# Substitutions in a minibinder against FabZ

The target is 3-hydroxyacyl-[acyl-carrier-protein] dehydratase FabZ from Streptomyces.

Target sequence: MSAASPLGDLELIRTGPKGAVGAFNAPEDGPVMAGHYPGFPVLPGVFLIEAADRTVRQWAKDSPAEPSGEVELVAMDRCRFHRPVFPGDRVRADVTVADNAAGLLFKAAIATNRGKVADIRLRYRVRDGRDQEEGTS

Starting binder sequence: GDVYYDLRVKVVEEGGKRVLVLEVDDPGLPPPDPDDPDNLPEPLVRVEIVQDEDDPNIFRLRFIPYDAKTRKPLEEYSIEFTFRVD

In silico complex, binder last:
Amino acid sequence: MSAASPLGDLELIRTGPKGAVGAFNAPEDGPVMAGHYPGFPVLPGVFLIEAADRTVRQWAKDSPAEPSGEVELVAMDRCRFHRPVFPGDRVRADVTVADNAAGLLFKAAIATNRGKVADIRLRYRVRDGRDQEEGTS
Amino acid sequence: GDVYYDLRVKVVEEGGKRVLVLEVDDPGLPPPDPDDPDNLPEPLVRVEIVQDEDDPNIFRLRFIPYDAKTRKPLEEYSIEFTFRVD
Repeated sequence: MSAASPLGDLELIRTGPKGAVGAFNAPEDGPVMAGHYPGFPVLPGVFLIEAADRTVRQWAKDSPAEPSGEVELVAMDRCRFHRPVFPGDRVRADVTVADNAAGLLFKAAIATNRGKVADIRLRYRVRDGRDQEEGTS
Repeated sequence: GDVYYDLRVKVVEEGGKRVLVLEVDDPGLPPPDPDDPDNLPEPLVRVEIVQDEDDPNIFRLRFIPYDAKTRKPLEEYSIEFTFRVD
């Protein structure tokens, strides 16, 4: 059960076997921007994690190489923020598979037209639609 | 430098039980004030972690933004991440 995101709808710019690029628009105003912070409105960084996660999940649904179409979040290995996002900025989340040997690790490069905003690393597990339960433990 | 805060979320074991833990070096604060970088404002995002009542391997992490002036939580703008750990 999710509340409404201030970033609105995902626009899928590109998707491929190694990842995807999603775009979002930071709100021009509203209580999240105004309250964070009065006189200096910026988008709280946690919503950039949401942008990355939504882009990864869209990749999983669209990828012909990912049979389950679903991923489950295991950890946020790193969410490092370099620069604020201002009202009305267009936010791009470029997510790529960094390591799939030990699970599904995605690196997300978050940027606006002002430059690099964040480096986010999200770890998922893939739900295999053909998972065998016999003999597994 | 060029990093103004960092966070991580992972599962650890404490006293024989698994717990989802969030670690923050600068918990969602604005960029440092260039005129007074040593006097940063209080954190503006509340964090809630709840373990699922039916499945102990499921945790829900909520971030709740709040208005810095009124200190009122903005519950309708909260976001939630569901973690499955084994």

Every structure here, and every verdict on whether a substitution helps, hurts or preserves binding, is computed rather than measured.

1. If we swap in D2L/F81L, does the binder hold onto the target any differently? Yes, its predicted hold is far weaker than the starting design's, and the complex can no longer be modelled reliably. Binder D2, in a loop, only grazes target F81 and H82, whereas the binder's own F81, on a strand, lies against target I49, E50, D53, L73 and M76. A smaller leucine may underfill that broad site, though the paired substitutions cannot be judged separately.

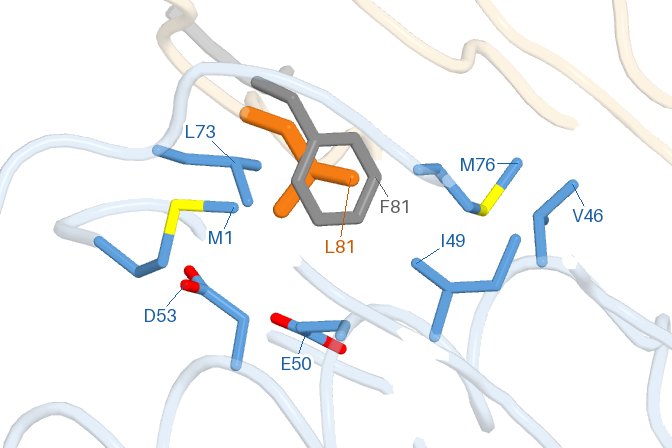
F81L among target I49, E50, D53, L73 and M76, with the old side chain gray, the new one orange and target residues blue. Each close-up shows one of several predicted models, with close polar atoms joined by dashes; only those that persist from model to model count as bonds in the text.

2. What does R8Q/V85M do to affinity for the target? It reduces predicted affinity. Binder R8, on the first strand, brushes target M76, D77 and R78; glutamine rests against D77 and hydrogen bonds to its backbone. Binder position 85 stays marginal to target V74. Elsewhere, binder V3 loses contact with target R80, and binder Y4 stops leaning on target F81. Those losses, or removing a positive charge near D77, may outweigh the new bond.

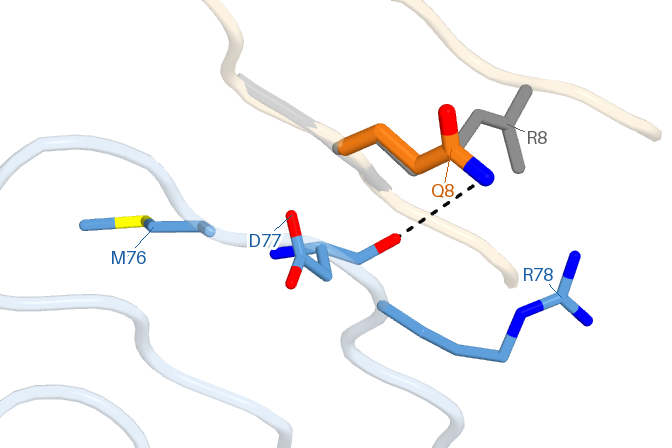
R8Q beside target M76, D77 and R78.

3. Could you tell me whether Y4H/F83L improves affinity? No, predicted affinity drops sharply, leaving no trustworthy binding arrangement. Binder Y4 pairs its backbone with target F81 and touches both F81 and H82. Binder F83, on the last strand, covers target L73, V74, A75 and M76. Both replacements are smaller, so lost surface contact is a plausible cause, at either position or both.

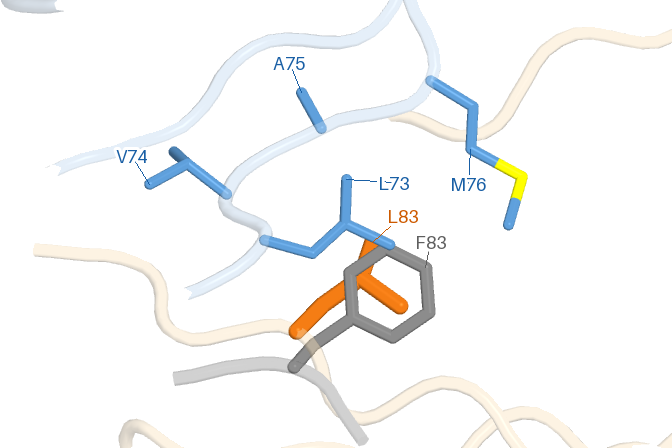
F83L beside target L73, V74, A75 and M76.

4. Does R8H/F63L make this a better binder? No, it is predicted to be a much worse one, with its placement on the target uncertain. Binder R8 has only glancing contacts with target M76 through R78, while binder F63 reaches from a strand to V46 on a target helix. Leucine might fail to span that gap or to support the binder's fold, but histidine at position 8 could also contribute.

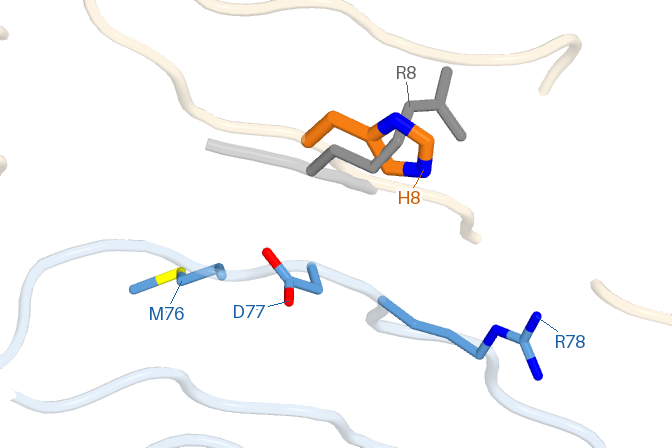
R8H near target M76, D77 and R78.

5. With R8V/Y77F swapped in, does the binder hold on differently? Yes, it is expected to hold less well. Binder V8 skims target M76 through R78 as arginine does, and binder F77, in a loop, keeps tyrosine's contacts with target P31 and V32. The contacts do not explain the decline. Every replacement of R8 has accompanied a setback, which suggests the arginine is useful, though none is tested alone.

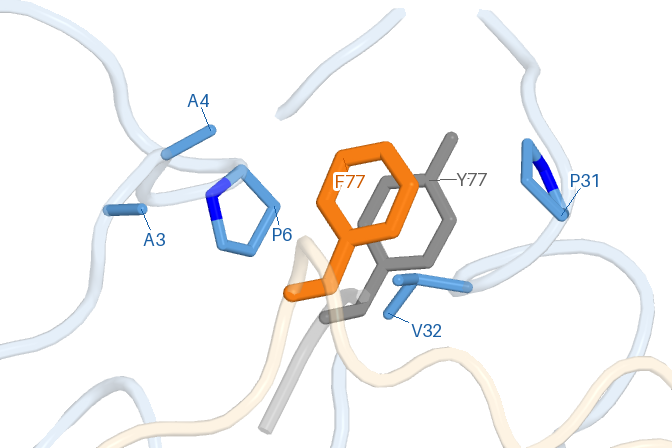
Y77F with target A4, P31 and V32.

6. What does V9M/P65V do to affinity? It greatly reduces predicted affinity, and no dependable model of the complex emerges. Binder V9 meets target M76 through both a backbone hydrogen bond and nonpolar contact, and binder P65 sits against target F47. A longer methionine could crowd the strand pairing, while removing proline could loosen the loop that faces F47.

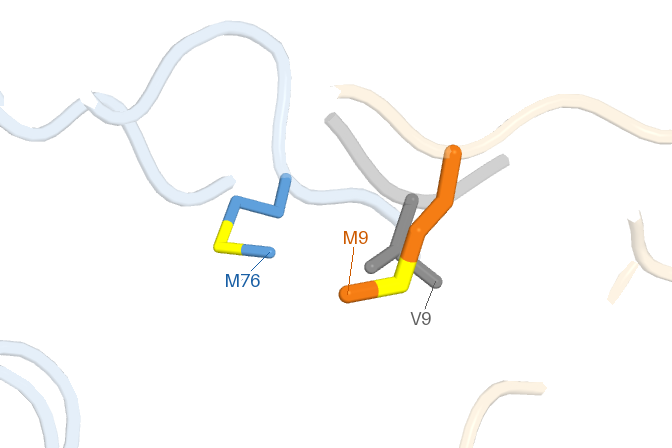
V9M next to target M76.

7. Can you say whether V9I/P65K improves affinity? No, computed affinity falls steeply, again without a credible bound structure. Isoleucine adds just one carbon to binder V9, beside target M76, whereas lysine puts a flexible, charged chain where binder P65 meets the ring of target F47. Losing proline is an appealing explanation for this candidate and the previous one, but both also enlarge V9.

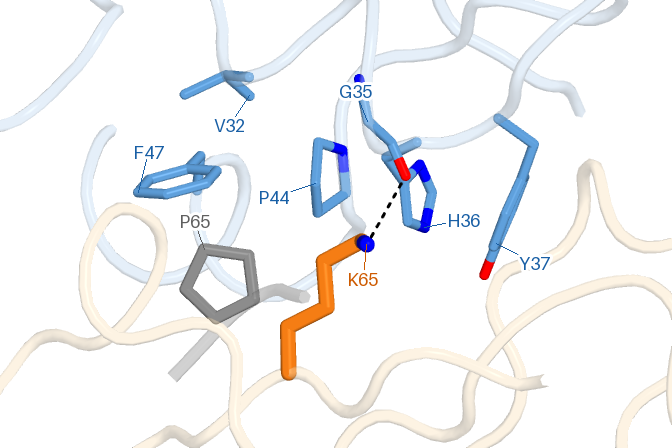
P65K near target H36, Y37, P44 and F47.

8. Is A68Q/K69M a better binder? No, it is predicted to be about the same. Binder Q68 retains alanine's backbone hydrogen bond to target G35 and reaches Y37 and P38 as well. Binder M69 settles against P38, which lysine only skirts. This binder loop apparently has room for other side chains, but the added contact brings no clear benefit.

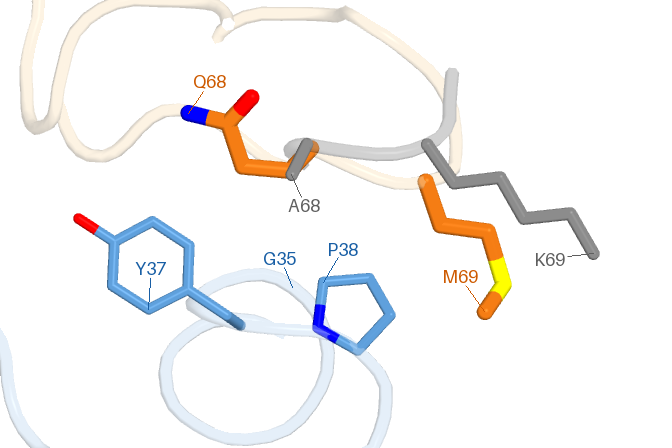
A68Q/K69M facing target G35, Y37 and P38.

9. If we swap in A68M/L74K, does the binder's hold change? Yes, it weakens in the prediction. Binder M68 touches target Y37 but lacks the backbone bond to G35. In the same loop, binder L74 rests on target P31, whereas lysine finds no lasting partner. Binder L7 also loses target I49, and binder D67 loses G35. Putting a charge at a nonpolar contact may unsettle the loop, although methionine could share the blame.

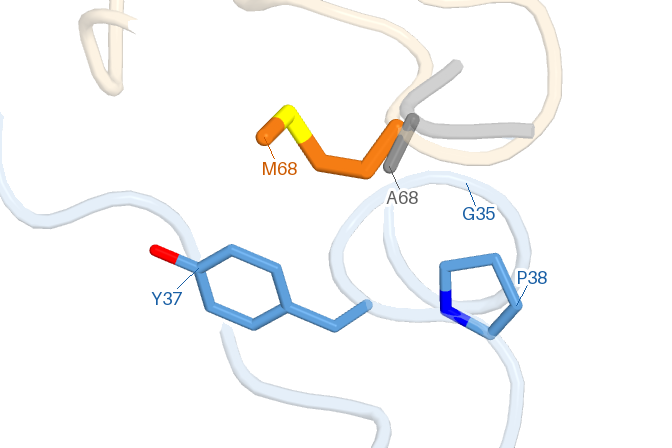
A68M facing target G35, Y37 and P38.

10. What does D6E/I79L do to affinity for the target? It raises predicted affinity, and this candidate replaces the starting design as the running best. Binder E6 keeps aspartate's salt bridge with target R80 and also contacts R78, so the longer acidic chain may suit this pair of arginines better. Binder L79, on the last strand, touches target V46, F47 and E50 just as isoleucine does, perhaps with a better fit. Both substitutions carry forward, and neither can be credited alone.

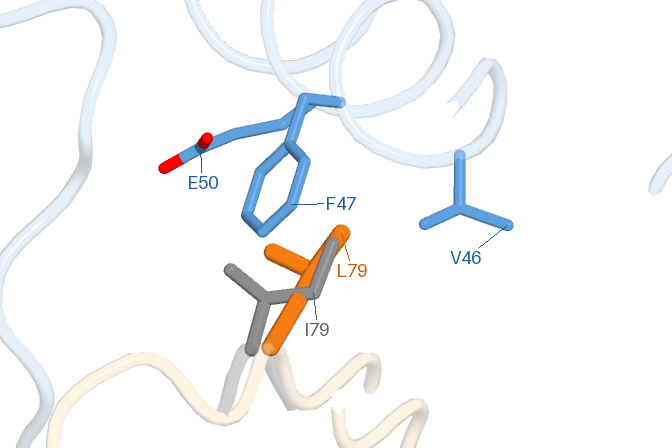
I79L against target V46, F47 and E50.

11. Could you tell me whether Y4K/F81M improves on the running best? No, predicted affinity drops a long way, and the binder cannot be placed with confidence. Binder Y4 now lies along target F81, H82 and R83, where lysine would bring a positive charge near an arginine. Binder F81 gives up the ring that fills the site between target I49 and M76. As with F81L, a nonpolar chain without a ring may be insufficient, though the second substitution clouds the inference.

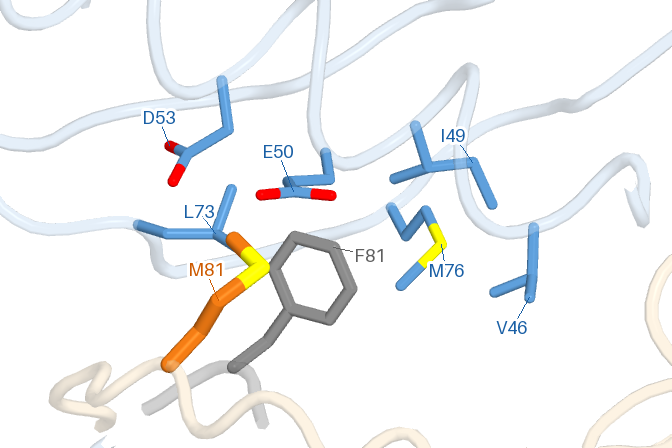
F81M among target I49, E50, D53, L73 and M76.

12. Does D2F/E6Y make this a better binder? No, the prediction is for a worse one. Binder F2 gains contact with target P84 but gives up the hydrogen bond from its backbone to H82. Binder Y6 still touches target R80, yet loses the salt bridge and the contact with R78. An aromatic ring seems a poor exchange for an acid beside these arginines, although the lost bond at position 2 may matter too.

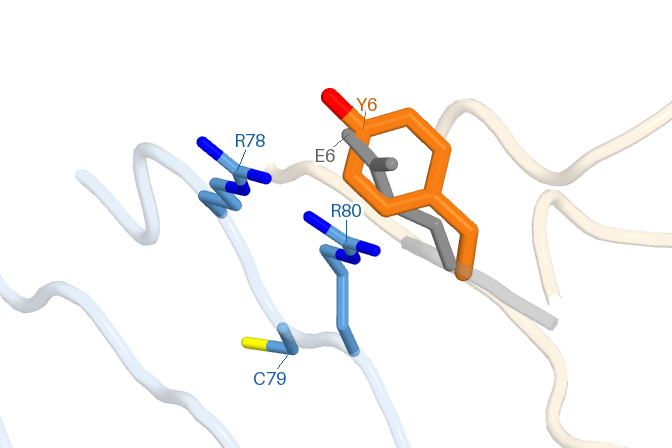
E6Y beside target R78, C79 and R80.

13. Does swapping in L7Y/E80S alter the binder's hold? Yes, the modelled hold loosens. Binder L7 nestles against target I49, C79 and F81. Tyrosine keeps the backbone bond to C79 and the contact with F81, but its side chain trades I49 and C79 for V46, suggesting it is too bulky for leucine's place. Binder S80 loses glutamate's faint contact with target M1. Binder E6 also parts from target R78, and binder Y77 from target A4.

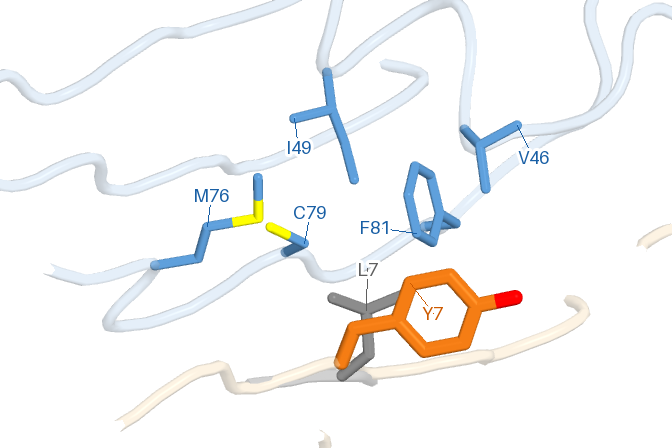
L7Y among target V46, I49, C79 and F81.

14. What does D2P/D67N do to affinity? It raises computed affinity, so both substitutions join D6E/I79L in the running best. Binder P2 preserves the backbone hydrogen bond to target H82, and binder N67 stays against target G35. Next door, binder A68 gains contact with target Y37. Proline may steady the start of the chain, and a neutral asparagine may help its loop settle, but the largely unchanged contacts leave the cause open.

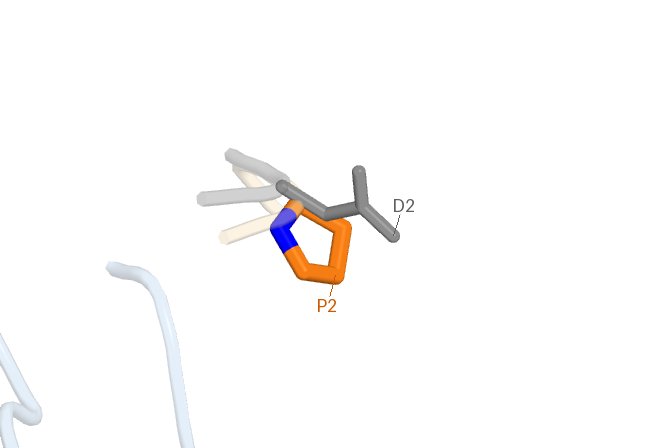
D2P on the binder, with no target residue close enough to be drawn.

15. Can you say whether G1M/S78A improves affinity? No, predicted affinity drops. Binder G1 hardly reaches target H82, while methionine lies against both H82 and R83. Binder position 78, in a loop, remains at the fringe of target A3. The contacts offer no explanation for the loss, and the extra contact at the terminus is no guarantee of improvement.

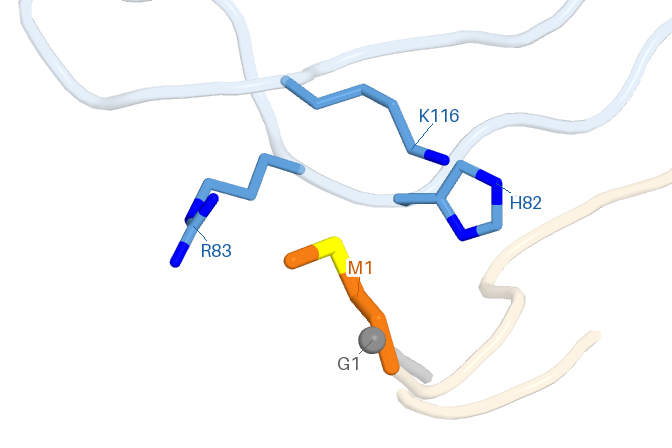
G1M near target H82 and R83.

16. Does Y4L/E48S make this a better binder? No, it is expected to be much the same. Binder L4 keeps the backbone bond to target F81 and the contacts with F81, H82 and R83, giving up only P84. Binder position 48, on a strand, has no persistent target partner either way. An aromatic ring thus appears dispensable at position 4, though this does not show that the earlier histidine or lysine is harmless.

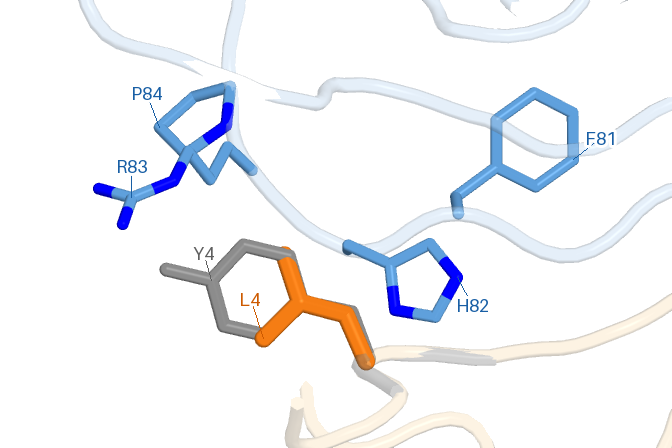
Y4L along target F81, H82, R83 and P84.

17. If we swap in P34I/A68I, does the binder hold on any differently? Not really; the predicted hold is about as before. Binder loop position 34 makes no sustained target contact with either residue. Binder I68 keeps the backbone bond to target G35 and the contact with Y37, and adds P38, while binder L44 gains contact with target H36. As with glutamine, a larger residue at 68 seems acceptable when the G35 bond survives.

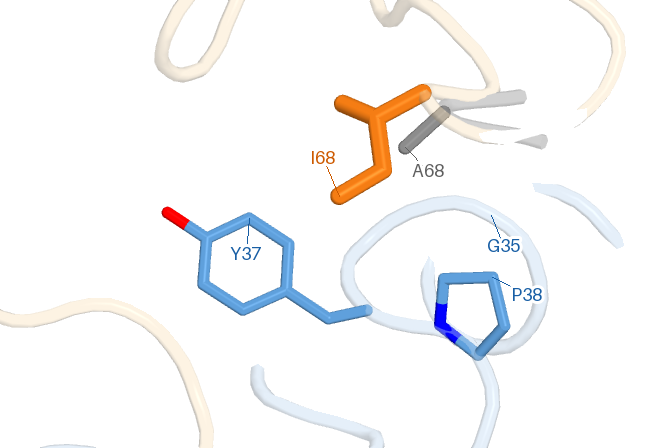
A68I facing target G35, Y37 and P38.

The best design overall is candidate 14, carrying D2P/D6E/D67N/I79L. It is predicted to bind far better than the starting design, and its interface is modelled with confidence.

Final binder sequence: GPVYYELRVKVVEEGGKRVLVLEVDDPGLPPPDPDDPDNLPEPLVRVEIVQDEDDPNIFRLRFIPYNAKTRKPLEEYSLEFTFRVD

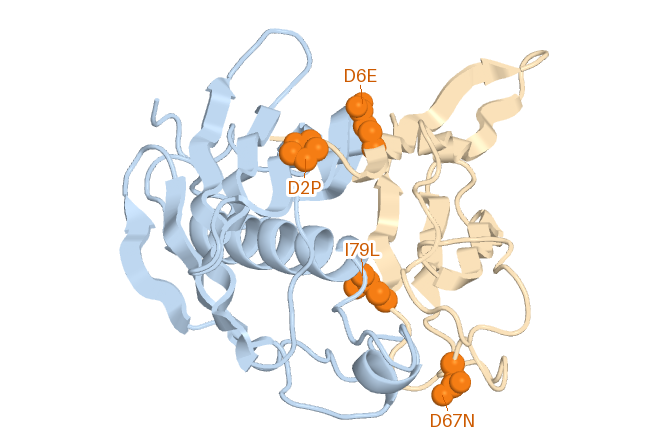
The final complex, with the target pale blue, the binder pale orange and side chains that differ from the start as orange spheres.

What does this target want from a binder? The predictions favor backbone pairing along the target's exposed strand: binder Y4 and Y5 with target F81, binder L7 with target C79, and binder V9 with target M76. Along this stretch they favor leucine at binder position 7, a compact valine at 9, and glutamate at 6 facing target R78 and R80. Binder position 4 accepts tyrosine or leucine, while arginine remains the safest choice at 8.

They also favor nonpolar cover for the neighboring surface. Binder F81 and F83 span the region around target I49 and L73 through M76, and binder F63, P65 and L79 meet the helix bearing target V46 and F47. In the binder's loops, L74 and Y77 cover target P31 and V32, position 68 tolerates several side chains provided its backbone bond to target G35 holds, and P2 and N67 are favored together.

The predictions argue against shrinking binder F63, F81 or F83, replacing P65, enlarging L7 or V9, removing the acid at 6, or putting a charge at 74. Added contact at the edges does not reliably help. Because every candidate pairs two substitutions, these preferences for individual positions remain inferences.